Editing an antibody Fv against an XRE family transcriptional regulator

The target is an XRE family transcriptional regulator from Bacillales: MSNIVEEHRKKLEKSQEEIATHLGISRQHYNAIENNRSKPSVELAKALAEVLGISWTIFFDNEVNT

The starting Fv, with heavy (HC) and light (LC) chains each numbered sequentially: VH: QVQLVQSGAEVKKPGSSVKVSCKASGYTSTVTQDNWVRQAPGQGLEWMGRVYWNRGRIDYAEKFKKRVTITADKSTSTAYMELSSLRSEDTAVYYCARDARGIFYLYYWGQGTLVTVSS VL: EIVLTQSPDFQSVTPKEKVTITCSANSAVDKIYWYQQKPDQSPKLWVHGTKKLESGVPSRFSGSGSGTDFTLTINSLEAEDAATYYCHHTTTTPDTFGGGTKVEIK

Co-folded model of the target and the binder:
């Protein structure tokens, strides 16, 4: 499965650290979200989506499509 | 384009407080940070703190933590910095600065607010 | 807290000569941002991500470095380049700036 979150971060030419710092979270937390080991809150998902230029529902697609 | 417009210059007595406003206009984003940076006459830039609009988190430089209160009002797109217990060495130009979306550094700068602390 | 030390504090340089400004961190930083400030003006973002010139910045400027040592270079100084230059990081909280380097035309 392609990692849309990582793809869009790389299009911005930003490190995981840069994204995390911009959002006010730890790099470890961001890494877990990018790699599907942790789900963001809805508020954090919307913030990530705005930064990355993606739909915030991507973080919850598997949970919504039951 | 974002524009940051700050409140006007102020003259204050030692021991008082000042509250500087920074109103954003133009396209604005919930995923942004407003930073407060000051510059004493003839001196360099000094970071004071920032507010994260998406989370309401506020980070302070340790030097200012006990005297600075940073707040933000979404309804007016205005951030505030209040510095209390003013001293003569707090005489400076106070800037607000905002990152651009997709650019994580201080891209937009307000015009600056001169705060003069004199007896 | 990461301390950025700029060197030199001040340079007076003959036009067309090279200007080199250094920014040294006391621990590793991801990227450095450079700002230009002219008298009575707000700072302007000049170089981002260590190396990327902002729109409108002349190609005579270049940024380089990694880890703890970073450089802003002006290959051939022009009169309009007279300003104070600051380095800045946001790798960890708190953000810090270098002390600034004032560049004047001799």
């Amino acid at each position: 499965m392609s990692n849309i979150v990582e793809e869009h971060r790389k299009k911005l030419e930003k490190s995981q650290e840069e994204i995390a710092t911009h959002l006010g979270i730890s790099r470890q937390h961001y890494n877990a979200i990018e790699n599907n080991r942790s789900k963001p809150s809805v508020e954090l998902a919307k913030a990530l989506a705005e930064v990355l230029g993606i739909s915030w529902t991507i973080f919850f697609d598997n949970e919504v499509n039951t | 384009q974002v524009q940051l417009v700050q409140s006007g210059a102020e003259v204050k007595k030692p021991g008082s407080s000042v509250k500087v406003s920074c109103k954003a206009s133009g396209y604005t984003s919930t995923v942004t940070q407003d930073n407060w940076v000051r510059q004493a006459p003839g001196q360099g830039l000094e970071w004071m703190g920032r507010v994260y609009w998406n989370r309401g988190r506020i980070d302070y430089a340790e030097k200012f933590k006990k005297r600075v209160t940073i707040t933000a009002d979404k309804s007016t797109s205005t951030a505030y910095m209040e510095l209390s217990s003013l001293r003569s060495e707090d005489t400076a130009v106070y800037y607000c600065a905002r990152d651009a979306r997709g650019i994580f550094y201080l891209y937009y700068w307000g015009q600056g607010t001169l705060v003069t602390v004199s007896s | 807290e990461i301390v950025l030390t700029q060197s030199p504090d001040f340079q007076s340089v003959t036009p067309k000569e090279k200007v080199t400004i250094t920014c040294s961190a006391n621990s590793a930083v991801d990227k450095i941002y450079w700002y230009q400030q002219k008298p009575d003006q707000s700072p302007k973002l000049w170089v981002h991500g260590t190396k990327k010139l902002e729109s409108g910045v002349p190609s005579r400027f270049s940024g380089s470095g990694s880890g703890t040592d970073f450089t802003l270079t002006i290959n051939s100084l022009e009169a309009e380049d007279a300003a104070t230059y600051y380095c800045h990081h946001t790798t960890t909280t708190p953000d810090t700036f270098g002390g600034g380097t004032k560049v004047e035309i001799k």

All structures and effects here come from comparing computed models, and none is measured.

Problem: The starting design, the first incumbent, has no reliable pose, so its contacts are unknown. Explain what HC N54L in CDR-H2 and LC D30G in CDR-L1 together do to binding.

Solution: They enhance predicted binding, and this variant becomes the incumbent. HC L54 rests against target L23, E43 and A47, while LC G30 makes no lasting contact. Leucine plausibly suits this partly nonpolar patch, but neither edit is tested alone.

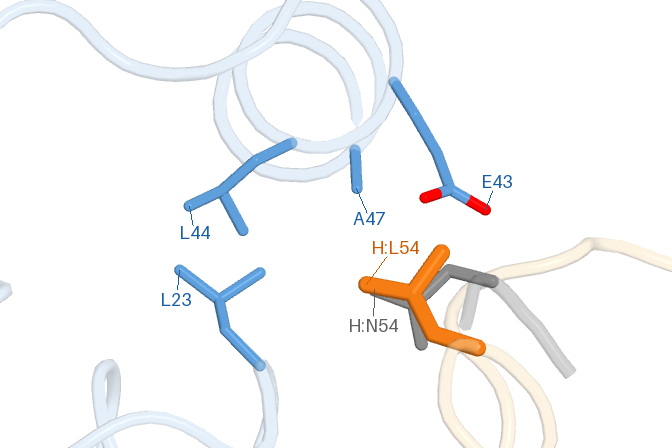
HC N54L beside target L23, E43, L44 and A47, with the old side chain gray, the new one orange and the target blue. The close-ups each come from a single predicted structure, whose polar contacts are dashed; the text counts only contacts that most of the models share.

Problem: HC R57 grazes target T21, G24 and I25, and HC F104 in CDR-H3 lies against target K14, I19 and H22. True or false: HC R57S with F104S would outperform the incumbent.

Solution: False, it is predicted to underperform. The model no longer finds a dependable pose. Serine probably cannot fill the space of the phenyl ring, though either edit could be responsible.

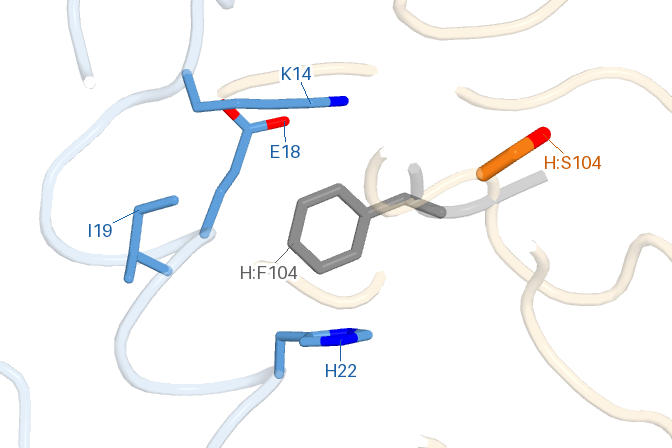
HC F104S with target K14, E18, I19 and H22.

Problem: HC D99 in CDR-H3 only brushes target H22. Is binding preserved in the HC D99M variant?

Solution: Preserved and greatly improved, by prediction, making this the incumbent. Methionine packs against target H22 and the pose shifts. HC Q33 and Y52 gain hydrogen bonds to the target backbone, and HC T30 meets target E50, while HC S29 and V31 lose contacts. A flexible, nonpolar side chain likely fits against the histidine ring better than a short, charged one.

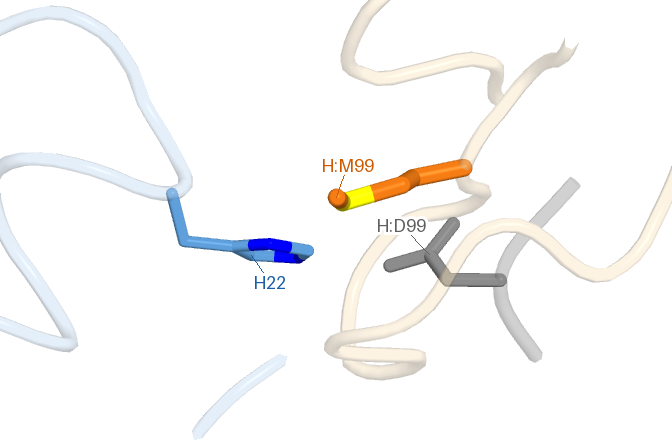
HC D99M with target H22.

Problem: HC L54 now contacts target E43 and L44, and HC I103 skims target H22. What's the verdict on HC L54F with I103V?

Solution: Unfavourable, with weaker predicted binding. HC F54 additionally reaches target L23 and A47, while HC V103 has no steady contact. The pose moves, and HC Q33 and Y52 lose hydrogen bonds to the target backbone. The ring may push the binder out of position, but the two edits are not separated.

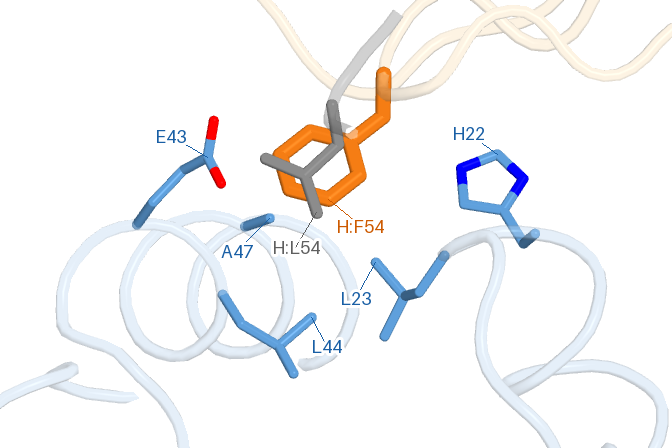
HC L54F with target H22, L23, E43, L44 and A47.

Problem: HC Y52 lies along target T21, H22, L23 and G24 and hydrogen-bonds to the T21 backbone. Up, down or flat: how does HC Y52W affect binding?

Solution: Sharply down in the prediction. Tryptophan bonds to the backbone of target T21 and H22 but stops packing against H22, and HC T30 loses target E50. The double ring is probably too bulky to sit properly here.

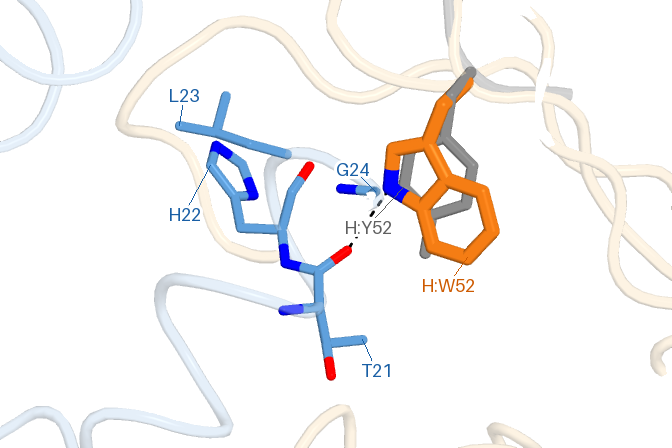
HC Y52W with target T21, H22, L23 and G24.

Problem: HC G102 in CDR-H3 hydrogen-bonds through its backbone to target H22. Would ordering HC G102W give me a better binder than I have now?

Solution: No, a much worse one is expected. Tryptophan makes only glancing contact with target H22 and E50, and the backbone bond passes to HC R101. LC K31 also trades its salt bridge with target E13 for a backbone hydrogen bond. The loop seems to need glycine's small size or flexibility.

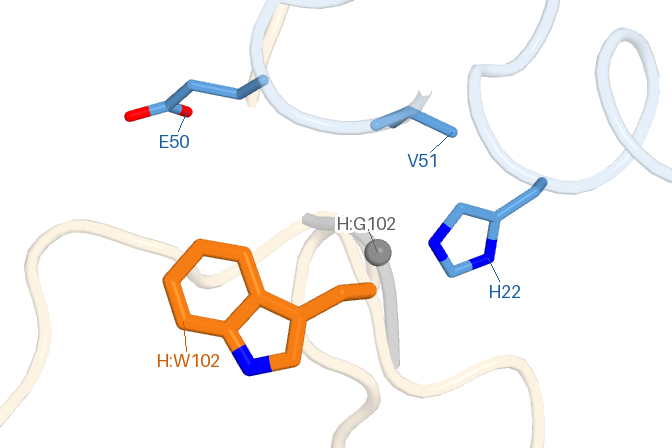
HC G102W with target H22, E50 and V51.

Problem: HC R101 lies against target A47 and forms a salt bridge with target E50, while LC T92 in CDR-L3 contacts target E17. Explain what HC R101N with LC T92L does to binding.

Solution: The pair impairs predicted binding. HC N101 hydrogen-bonds to target E50 and the A47 backbone, and LC L92 still meets target E17. The salt bridge goes, as do contacts from HC T30 and A100. Leucine may be a poor neighbour for glutamate, but the cause remains unresolved.

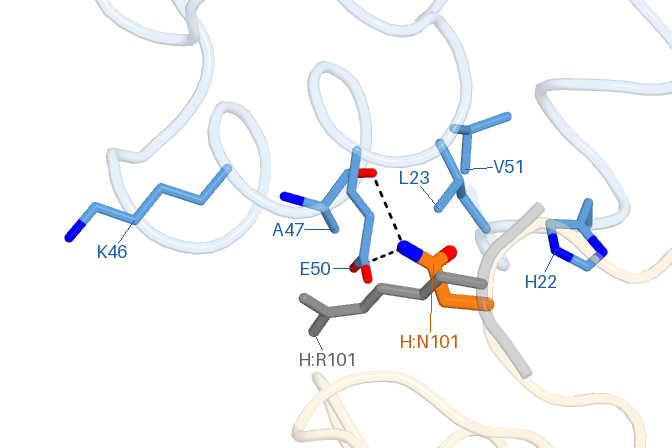
HC R101N with target H22, L23, K46, A47, E50 and V51.

Problem: The backbone of HC A100 hydrogen-bonds to target H22, and HC F104 nestles against target K14, I19, H22 and V51. True or false: HC A100R with F104L would outperform the incumbent.

Solution: False, it is predicted to fall far short, with no trustworthy pose. Arginine might crowd the loop, or leucine might cover too little of the surface the ring occupies.

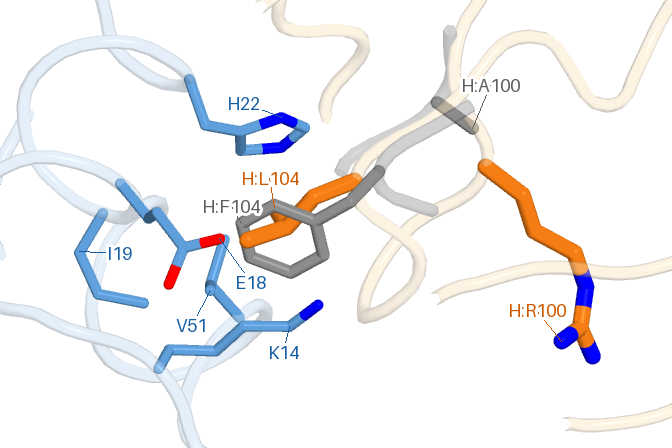
HC F104L and A100R with target K14, E18, I19, H22 and V51.

Problem: HC Y52 runs along target T21 to G24, and HC F104 contacts target K14, I19, H22 and V51. Is binding preserved with HC Y52F and F104L?

Solution: No, predicted binding is greatly reduced, and the pose again becomes uncertain. Every variant so far that replaces HC F104 loses its pose, which points to that ring, although each carries a second edit.

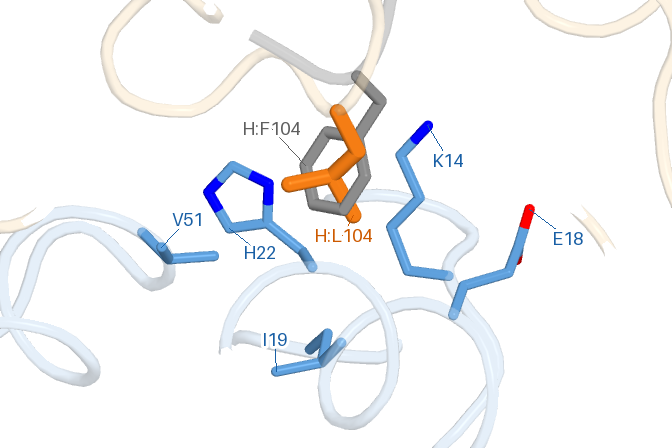
HC F104L with target K14, E18, I19, H22 and V51.

Problem: HC G102 has no side chain and engages target H22 through its backbone. What's the verdict on HC G102E?

Solution: Unfavourable, with far weaker predicted binding. Glutamate only grazes target E50, and the backbone bond again moves to HC R101. Like charges may add a penalty, but tryptophan's similar result suggests a shared problem of space or loop shape.

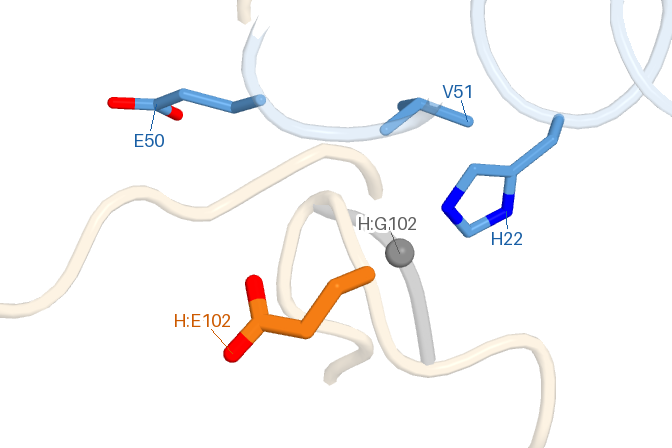
HC G102E with target H22, E50 and V51.

Problem: In CDR-H2, HC R55 lightly touches target I25, H29, S41 and L44, and HC R57 rests on target G24. Up, down or flat: how does HC R55L with R57I affect binding?

Solution: Steeply down, as modelled. Both new side chains merely brush the target around G24. HC Y52 stops packing against target T21 and H22, and LC T92 loses target E17. Nonpolar side chains may be ill suited to this loop's exposed backbone, though the blame cannot be divided.

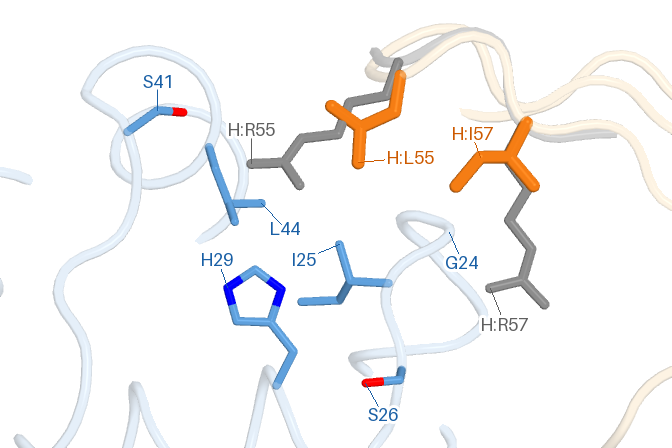
HC R55L and R57I with target G24, I25, S26, H29, S41 and L44.

Problem: HC R55 makes only faint contacts, with target I25, H29, S41 and L44. Would ordering HC R55N give me a better binder than I have now?

Solution: Yes, a better binder is predicted, and it becomes the incumbent. Asparagine hydrogen-bonds to the backbone of target G24. One well-placed amide seems to be worth more than a long side chain's loose contacts.

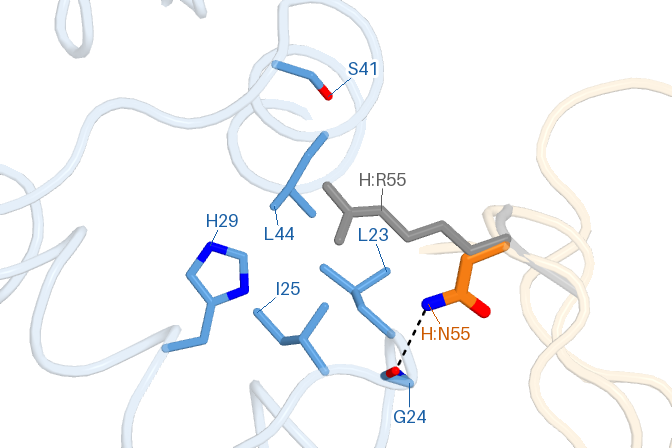
HC R55N with target L23, G24, I25, H29, S41 and L44.

Problem: HC L54 sits against target E43 and L44. Explain what HC L54Y does to binding.

Solution: It severely impairs predicted binding. Tyrosine adds contacts with target L23 and A47 and bonds to the L23 backbone, while HC S29 and V31 gain target E50. However, HC N55 loses its bond to target G24, and HC T32 and Y52 lose packing against target H22 and T21, respectively. As with phenylalanine, an aromatic ring here appears to displace its neighbours.

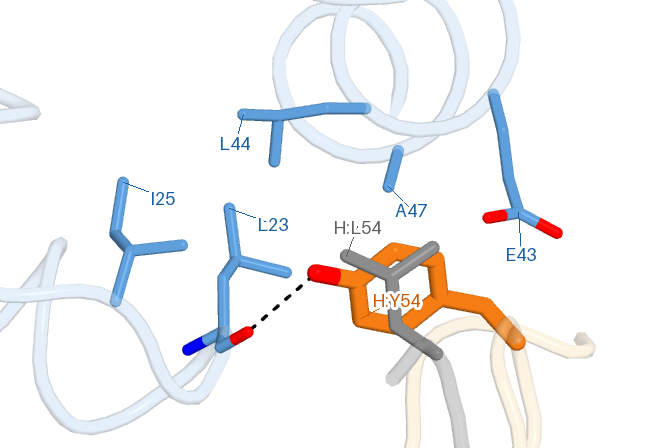
HC L54Y with target L23, I25, E43, L44 and A47.

Problem: HC Y52 covers target T21 to G24 and bonds to the T21 backbone. True or false: HC Y52F alone would outperform the incumbent.

Solution: False, the two are predicted to roughly tie, so the incumbent stays. Phenylalanine loses target T21 but keeps H22, L23 and G24. The ring apparently matters more than the hydroxyl, which casts further suspicion on HC F104L in their earlier pairing.

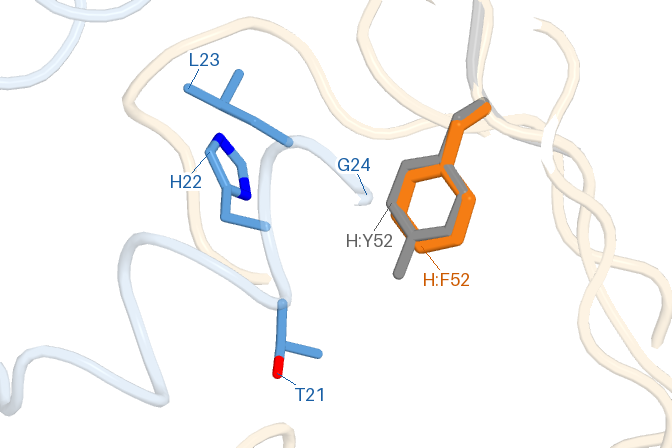
HC Y52F with target T21, H22, L23 and G24.

Problem: HC R101 contacts target A47 and pairs its charge with target E50. Is binding preserved in the HC R101G variant?

Solution: Yes, essentially preserved in the model, and the incumbent stays. The glycine backbone bonds to target H22 as HC A100 lets go. HC V31 takes up target A47 and E50, and LC T92 hydrogen-bonds to target E17. The salt bridge looks dispensable, perhaps because these contacts compensate.

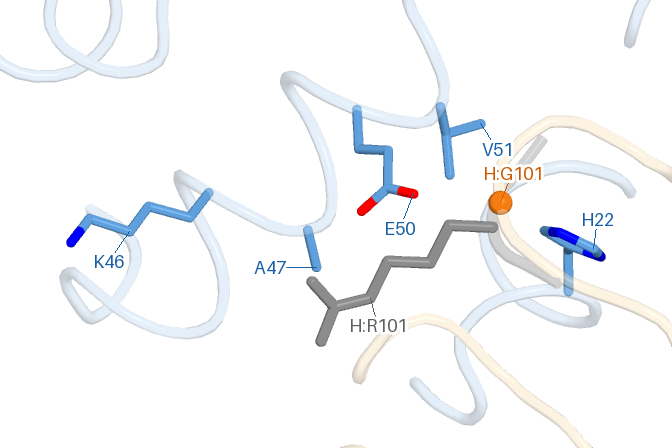
HC R101G with target H22, K46, A47, E50 and V51.

The best design carries HC N54L, R55N and D99M with LC D30G, and its predicted binding is far better than the start's: VH: QVQLVQSGAEVKKPGSSVKVSCKASGYTSTVTQDNWVRQAPGQGLEWMGRVYWLNGRIDYAEKFKKRVTITADKSTSTAYMELSSLRSEDTAVYYCARMARGIFYLYYWGQGTLVTVSS VL: EIVLTQSPDFQSVTPKEKVTITCSANSAVGKIYWYQQKPDQSPKLWVHGTKKLESGVPSRFSGSGSGTDFTLTINSLEAEDAATYYCHHTTTTPDTFGGGTKVEIK

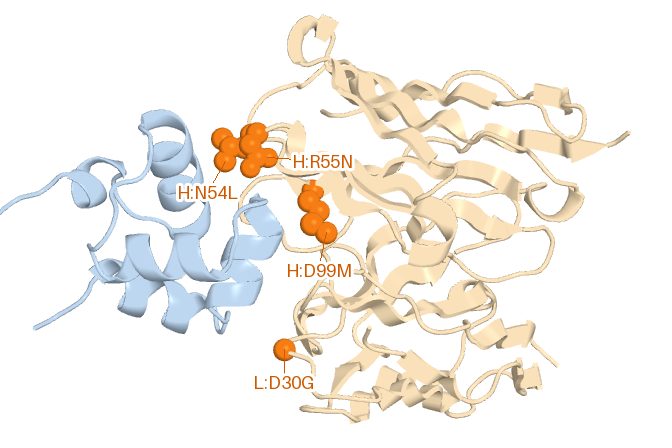
The whole final complex, with the target pale blue, the binder pale orange and the side chains that differ from the start as orange spheres.

The predictions favour a binder built around target H22 and the backbone from T21 to G24. They favour methionine at HC 99 against H22, glycine at HC 102 for a close backbone approach and, on evidence from paired edits, phenylalanine at HC 104. In CDR-H2 they favour a single aromatic ring at HC 52, leucine at HC 54 against target E43 and L44, and asparagine at HC 55 for the G24 backbone. HC Q33 adds bonds to the target backbone, the LC meets target E13, K14, E17 and E18, and the charge at HC 101 appears optional.

They argue against tryptophan at HC 52, aromatics at HC 54, large side chains at HC 102, smaller ones at HC 104, and making both HC 55 and 57 nonpolar. Extra contacts at one position tend not to help when its neighbours lose their hold on target T21 to G24.